Mutations in a minibinder against a Trichuris CS domain-containing protein

A tyrosine in a glycine-rich loop near the end of the target chain marked one side of the site, which also took in a helix and the acidic loop following it. The target was a CS domain-containing protein from Trichuris, possibly just one domain of it, and the binder was a 92-residue helical minibinder. The complexes were all models, and every binding outcome was a prediction drawn from them, not a measurement.

Target sequence: MSSVANNFSFPVCTTPWGFWWQTVGEVNIEIDIPKPVKASQIAAKILPGKIAFSVDGEVLLEGELFAPVHAEESVWTLEKGTMLRIMLSKASNSRSKGWSSLFADGSYAPDALTYDKMEKSLVLERFQVDNPAMDFSDAELSGNYHDGGPDLPS

Starting binder: SAKDLIRAFNWYLENKDKLTEKERDTLVAAMWQKLVKKLGLTPKEGLKASEEEVRRRAKELGVSEEDIEKVIEQFKYLREEFAKVVEKEANQ

This is the structural model for those sequences.
Amino acid sequence: MSSVANNFSFPVCTTPWGFWWQTVGEVNIEIDIPKPVKASQIAAKILPGKIAFSVDGEVLLEGELFAPVHAEESVWTLEKGTMLRIMLSKASNSRSKGWSSLFADGSYAPDALTYDKMEKSLVLERFQVDNPAMDFSDAELSGNYHDGGPDLPS
Amino acid sequence: SAKDLIRAFNWYLENKDKLTEKERDTLVAAMWQKLVKKLGLTPKEGLKASEEEVRRRAKELGVSEEDIEKVIEQFKYLREEFAKVVEKEANQ
């Protein structure tokens, strides 16, 4: 079960080919493949600073990563020939800072609202790791705060 | 439990100087919501609740006498900080 779905809002960055999202320790990518393919048709390269995925020589996704990953702990799967899932294991889980784009050149950056939600979700996830007996998944991290804001009495 | 909330709050106090303003505001909001929910209050009701009301509710939940003062301290701190968080968002 995805830690994103269990602990906080599920902010995703939608892209032309699918979407990606992140947790403190992982970046997850889903690529839609319109015509079913076999795993043997996929050429996959995951390096600490780069990924490259293609099907029958045609690029699905390729670029220099925003930050380093542990290539040996990163995996990919193909579901029903149409959904390519990639999980990248972040090499650095430095406090609070999330990936502001998928690639170092700024490609597939979430809009400001989505990135703000991503950052807040990462903050809460890290807090949750340090306080595992508490469940903060129902907290509203912006907006109306379950009717406690923004119209303060006083 | 009350002890778990107190532990999380103490972690926050020990680490808040290492956090950015956005990080502090996020955690304050999360802890406030969890605390008031535990006390049977909505976040809005919590903003108006007296110290005496909070103490009564904590006792009804079985919070030990040794932890009551910690809960009150946590409540007062988070209420003040959360009000600042909400005020900042209202001015956005």

Each trial mutated the template, meaning the best design up to that point, and was compared with it. Mutations always refer to the binder.

Trial 1 was Q33→Y + K48→L. Q33, on helix 2, touched target A139 and hydrogen-bonded to the E140 backbone, while K48, on helix 3, had no lasting contact. Predicted affinity was about unchanged, and the template stayed. Y33 turned toward target L141, Y145 and the G148 to L152 stretch, apparently trading one set of contacts for another of similar worth. L48 stayed off the interface.

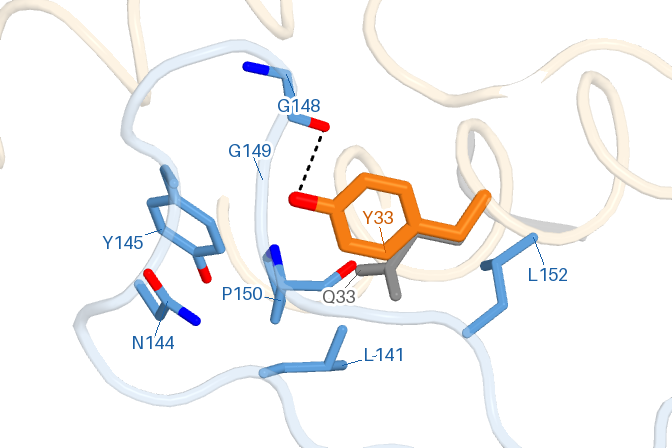
Q33→Y near target L141, Y145, P150 and L152, with the old side chain gray, the new one orange and the target blue. Dashes in these pictures mark polar contacts in a single prediction; the discussion ignores those that don't recur across predictions.

Trial 2 combined D4→Y + V86→I. D4, on helix 1, lay against target A133 and M134, and V86, on helix 5, against Y145, G149, P150 and L152. Computed binding went up, and both mutations were kept. Y4 held the same partners, and I86 kept Y145 and G149. A ring plausibly suited that nonpolar patch better than a carboxylate, though neither mutation was tested alone.

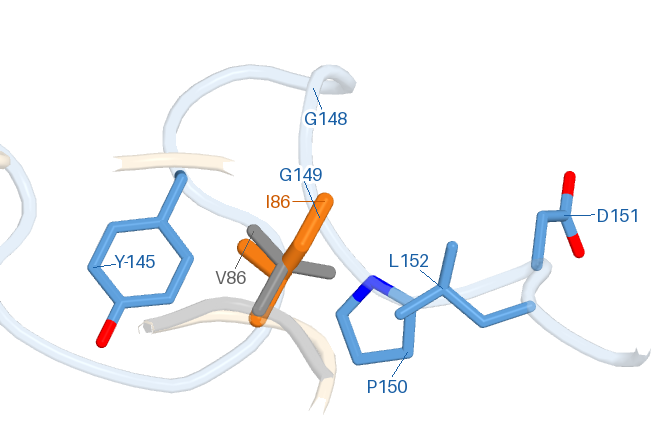
V86→I beside target Y145, G149, P150 and L152.

Trial 3 made I86→N, replacing a side chain that rested on target Y145 and G149. The calculation favored it, and N86 entered the template. The asparagine touched G149 and P150 but made no hydrogen bond to the target, so its contacts offered no clear explanation.

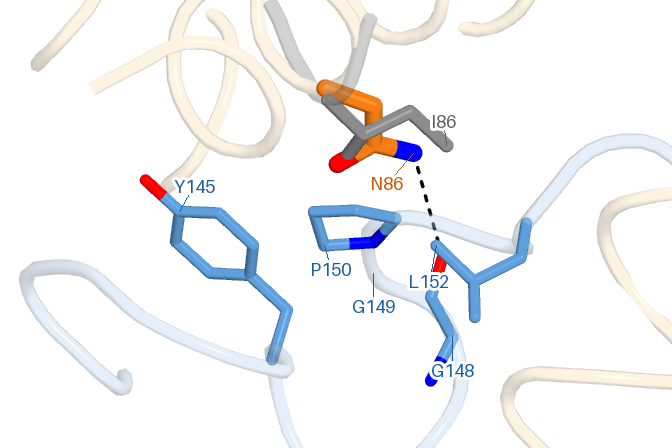
I86→N near target Y145, G149 and P150.

Trial 4 was A30→M + Q33→W + K44→H. A30, on helix 2, sat against target L124 and F136, Q33 against A139 and E140, and K44, on helix 3, touched D147 and paired with D151. The predicted effect was strongly negative. M30 and W33 both reached target P150, H44 lost the salt bridge, and the binder shifted on the target. The added bulk may have displaced helix 2, but the lost charge could also have mattered.

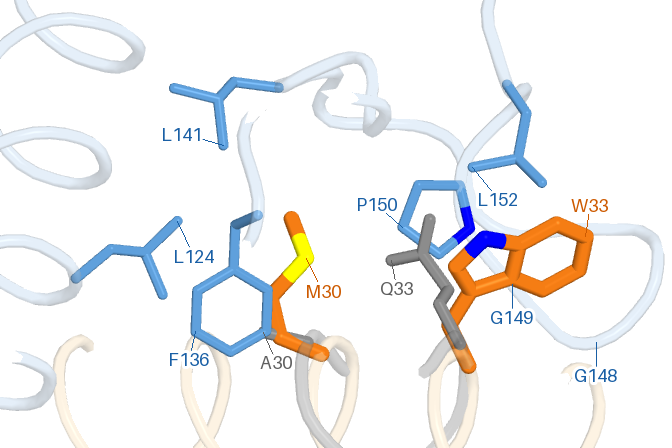
Q33→W and A30→M with target L124, F136, P150 and L152.

Trial 5 paired A29→Q + K34→R on helix 2. A29 lay against target Y145. K34 ran along M134 and F136, hydrogen-bonded to the D135 backbone and formed a salt bridge with D138. The variant scored far below the template in the calculation. Q29 only grazed L141 and Y145, and R34 retained just M134. Arginine preserved the charge but seemingly not the fit, and glutamine may have been too long for its spot.

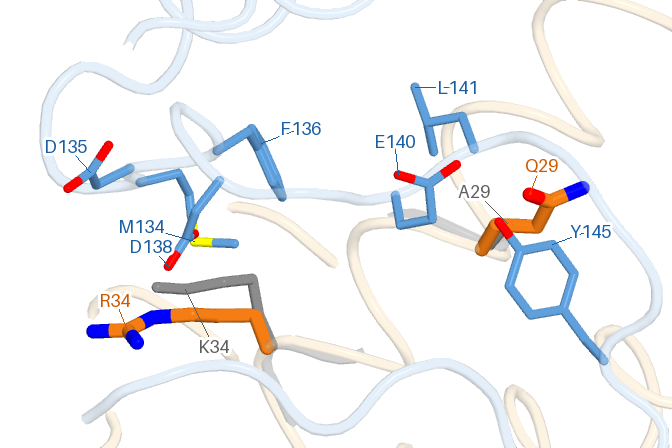
K34→R and A29→Q with target M134, D135, D138 and Y145.

Trial 6 introduced E89→V on helix 5. The glutamate formed a salt bridge with target K120, touched S142 and hydrogen-bonded to Y145 and the G143 backbone. Predicted affinity was lower. V89 touched G143 and L152 with none of those polar bonds. Their loss may have contributed, as may a poor fit of the branched side chain.

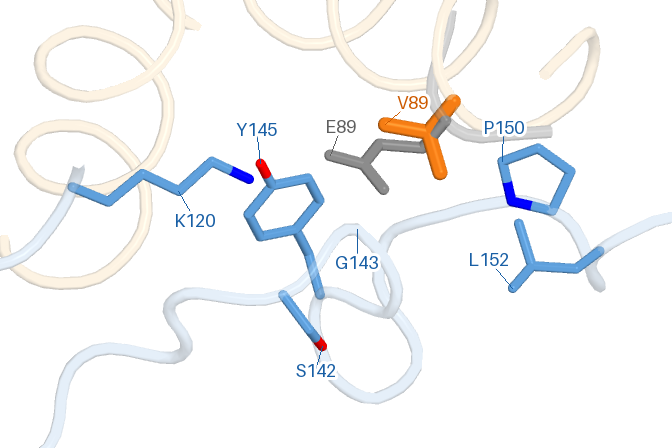
E89→V near target K120, G143, Y145 and L152.

Trial 7 tested K22→Y on helix 2, where the lysine paired with target D116 and E119 and touched K120. The predicted effect was positive, and Y22 joined the template. It hydrogen-bonded to both the side chain and backbone of D116 and lay across E119, K120 and V123. Covering the helix surface while keeping a polar anchor was probably worth more than exposed salt bridges. Binder E23 also gained a salt bridge with target R95.

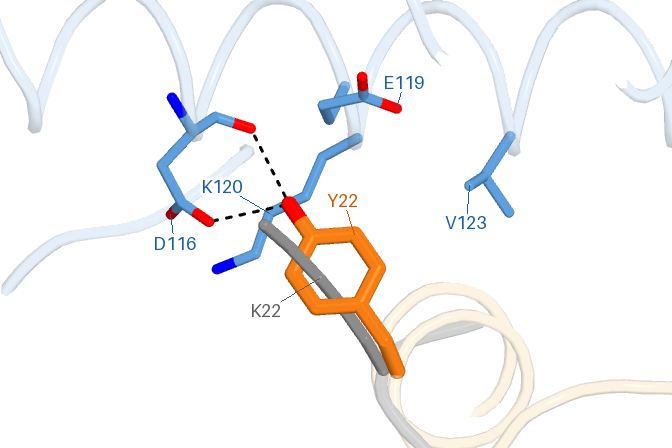
K22→Y against target D116, E119, K120 and V123.

Trial 8 was Y22→N + W32→F + E89→N. Y22 held the contacts just described, W32 on helix 2 brushed target G148, and E89 engaged K120 and Y145. Computed binding went down sharply. N22 and F32 had no stable contact, and N89 touched only G143. Asparagine looked too short at position 22, although the loss could not be assigned to one mutation.

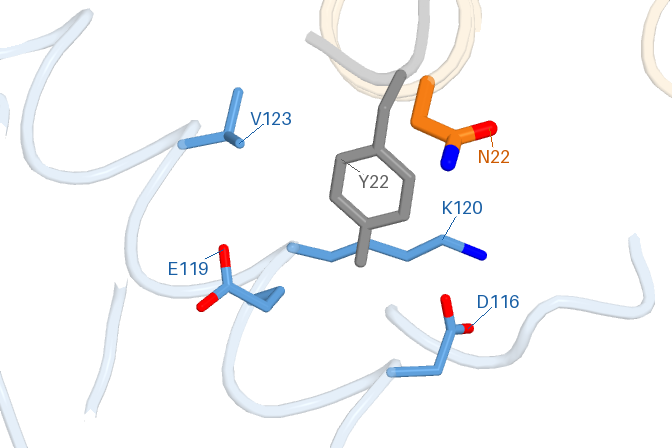
Y22→N beside target D116, E119, K120 and V123.

Trial 9 made N86→I, at a position that now only skimmed target Y145 and G148. The variant scored level with the template in the calculation, so N86 remained. I86 settled against Y145, G149 and P150 without a net benefit. Set beside trial 3, this suggested a weak preference that depended on the rest of the binder.

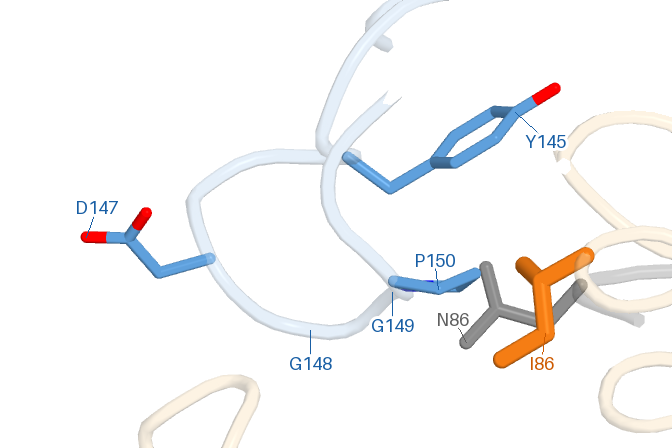
N86→I near target Y145, G149 and P150.

Trial 10 combined Y22→H + Q33→M + P43→N. Y22 spanned target D116 to V123, Q33 bonded to the E140 backbone, and P43, on helix 3, met G148, G149 and D151. The set was heavily disfavored by the calculation. H22 touched only K120, while M33 and N43 lost steady contact. The smaller ring probably could not reach D116, and methionine had no side-chain donor for E140, but their shares of the loss were unknown.

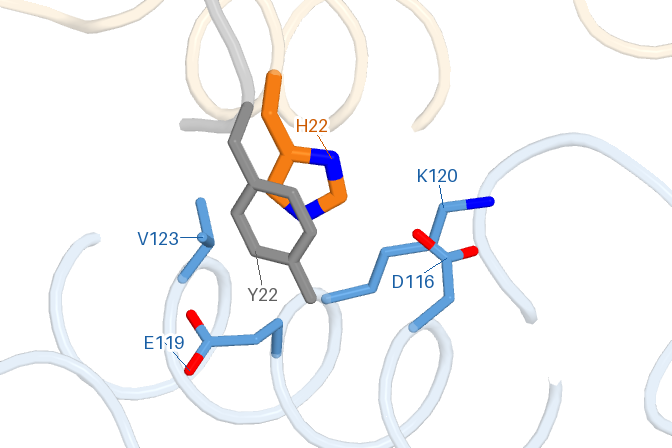
Y22→H with target D116, E119, K120 and V123.

Trial 11 was E23→N on helix 2. E23 paired with target R95 and leaned on V123. Predicted affinity was much lower. The variant could not be placed on the target with confidence, so its contacts were uncertain. A shorter, neutral side chain would presumably have given up both the charge pairing and some packing.

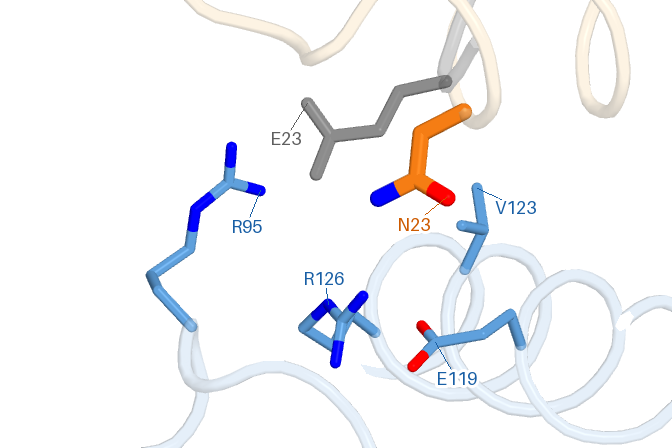
E23→N near target R95, E119, V123 and R126, with the variant laid onto the earlier design's pose.

Trial 12 introduced Y22→R, replacing the ring that bonded to target D116 and covered E119, K120 and V123. Computed binding went down. R22 formed a salt bridge with D116 but lost the packing. As with the original lysine, a positive charge appeared to offer less here than tyrosine's broad surface and hydroxyl.

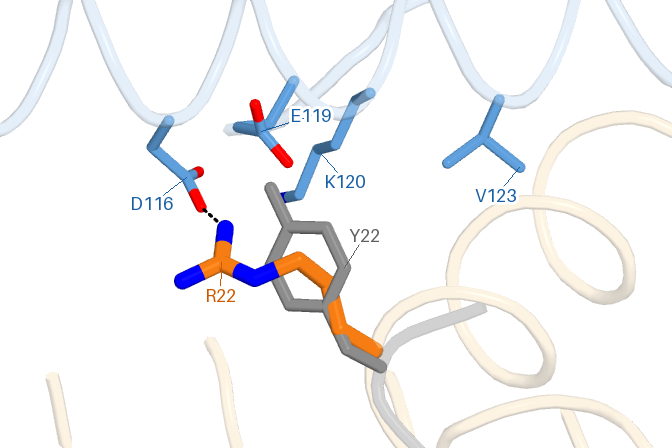
Y22→R beside target D116, E119, K120 and V123.

Trial 13 paired Y4→F + F82→I. Y4 touched target A133 and M134, and F82, on helix 5, touched Y145 and G148. The predicted effect was negative. F4 kept only A133, I82 barely reached G148, and binder E89 lost its salt bridge with target K120. Weaker packing at either M134 or Y145 could have been responsible.

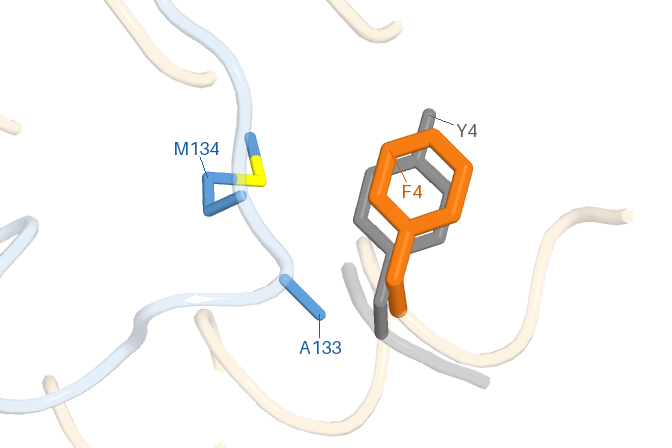
Y4→F against target A133 and M134.

Trial 14 was L19→Y + N86→I + A90→E. L19, in the loop before helix 2, grazed target R95, N86 grazed Y145 and G148, and A90, on helix 5, had no regular partner. Predicted affinity was higher, and all three were carried forward. Y19 lightly touched F127, I86 lay on Y145, and E90 remained free. Binder Y12 also came to rest on target F127. Since N86→I alone had been neutral, the gain probably involved the other mutations, perhaps indirectly.

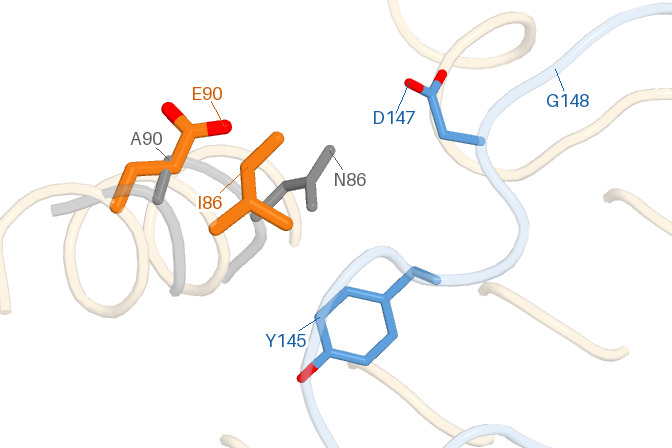
N86→I and A90→E near target Y145, D147 and G148.

Trial 15 combined A8→L + Q33→E + F82→Y. A8, on helix 1, nestled against target F127, N131 and M134, Q33 against A139 and E140, and F82 against Y145. The calculation strongly disfavored the variant. The binder moved, leaving L8 on M134 and F136, E33 scarcely touching D151 and Y82 out of contact. Leucine may have crowded a tight spot, and glutamate may have been repelled by the acidic loop.

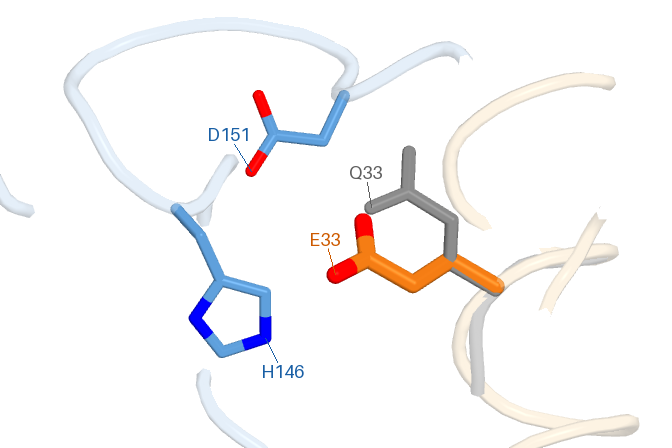
Q33→E near target H146 and D151, with the old binder laid onto the new pose.

Trial 16 tested Y12→I on helix 1, where the tyrosine rested on target F127. Computed binding went down steeply. I12 still touched F127, but binder A8 and W11 both lost target N131. The ring may have helped seat helix 1 as a whole.

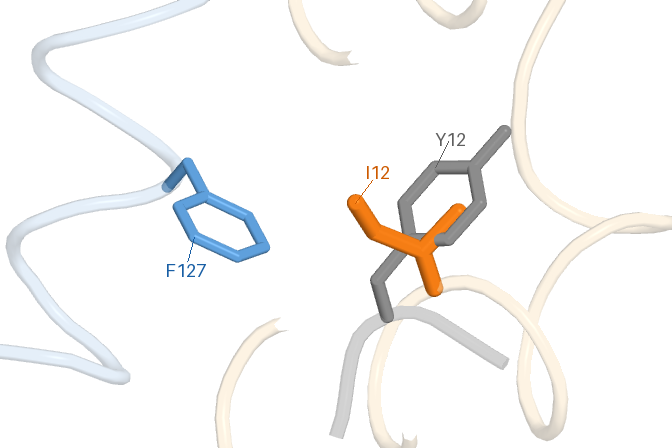
Y12→I against target F127.

Trial 17 made E89→P, removing the glutamate's bonds to target K120, G143 and Y145. The predicted effect was neutral, and E89 stayed. P89 had no persistent contact, so those bonds appeared dispensable in this template. Their loss was therefore an incomplete explanation for trial 6, and the contacts did not show why proline fared better than valine.

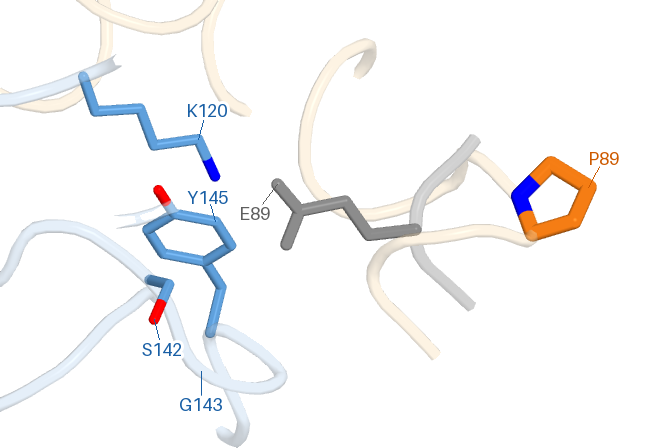
E89→P near target K120, G143 and Y145.

Trial 18 was Y12→A, again replacing the ring on target F127. It scored far below the template in the calculation. A12 remained in touch with F127, yet binder A8 lost F127 and N131, and W11 lost D130. As with isoleucine, contact alone was not enough, which pointed to a role for tyrosine in positioning its neighbors.

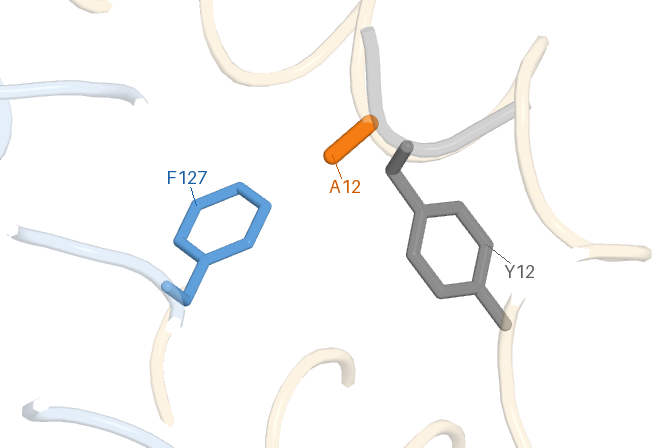
Y12→A beside target F127.

The best design was the template from trial 14, carrying D4→Y + L19→Y + K22→Y + V86→I + A90→E. Its predicted affinity was far higher than the starting binder's, and its interface was modeled with confidence.

Final binder: SAKYLIRAFNWYLENKDKYTEYERDTLVAAMWQKLVKKLGLTPKEGLKASEEEVRRRAKELGVSEEDIEKVIEQFKYLREEFAKVIEKEENQ

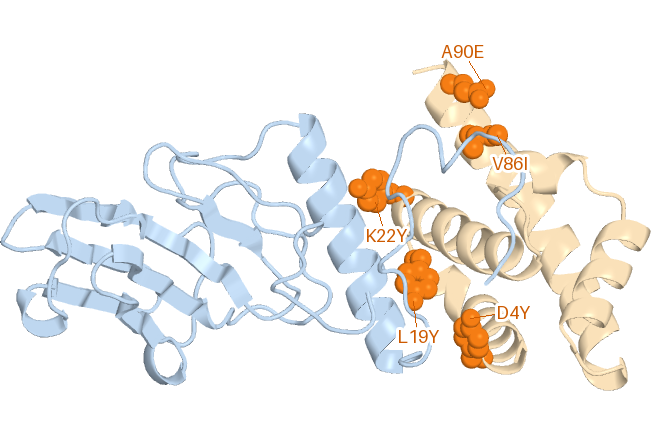
The final complex, with the target pale blue, the binder pale orange and the side chains that differ from the start as orange spheres.

Overall, the predictions favored tyrosines against the target helix. Binder Y22 anchored on target D116 and did better than lysine or arginine, while Y12 on target F127 tolerated neither isoleucine nor alanine. Glutamate at binder position 23, beside target V123, was much preferred to asparagine. Binder W11, T26 and L27 also lined this helix but were never varied.

Evidence elsewhere came mostly from combined mutations. The favored designs placed binder Y4 on target A133 and M134, kept alanines at 8, 29 and 30, used Q33 and K34 to bond to the acidic loop, and laid F82 against target Y145. Positions 86 and 89 were more forgiving, although valine at 89 was disfavored. The predictions argued against enlarging the close-packed alanines, putting an acid at 33, or exchanging the interface tyrosines for smaller or charged side chains.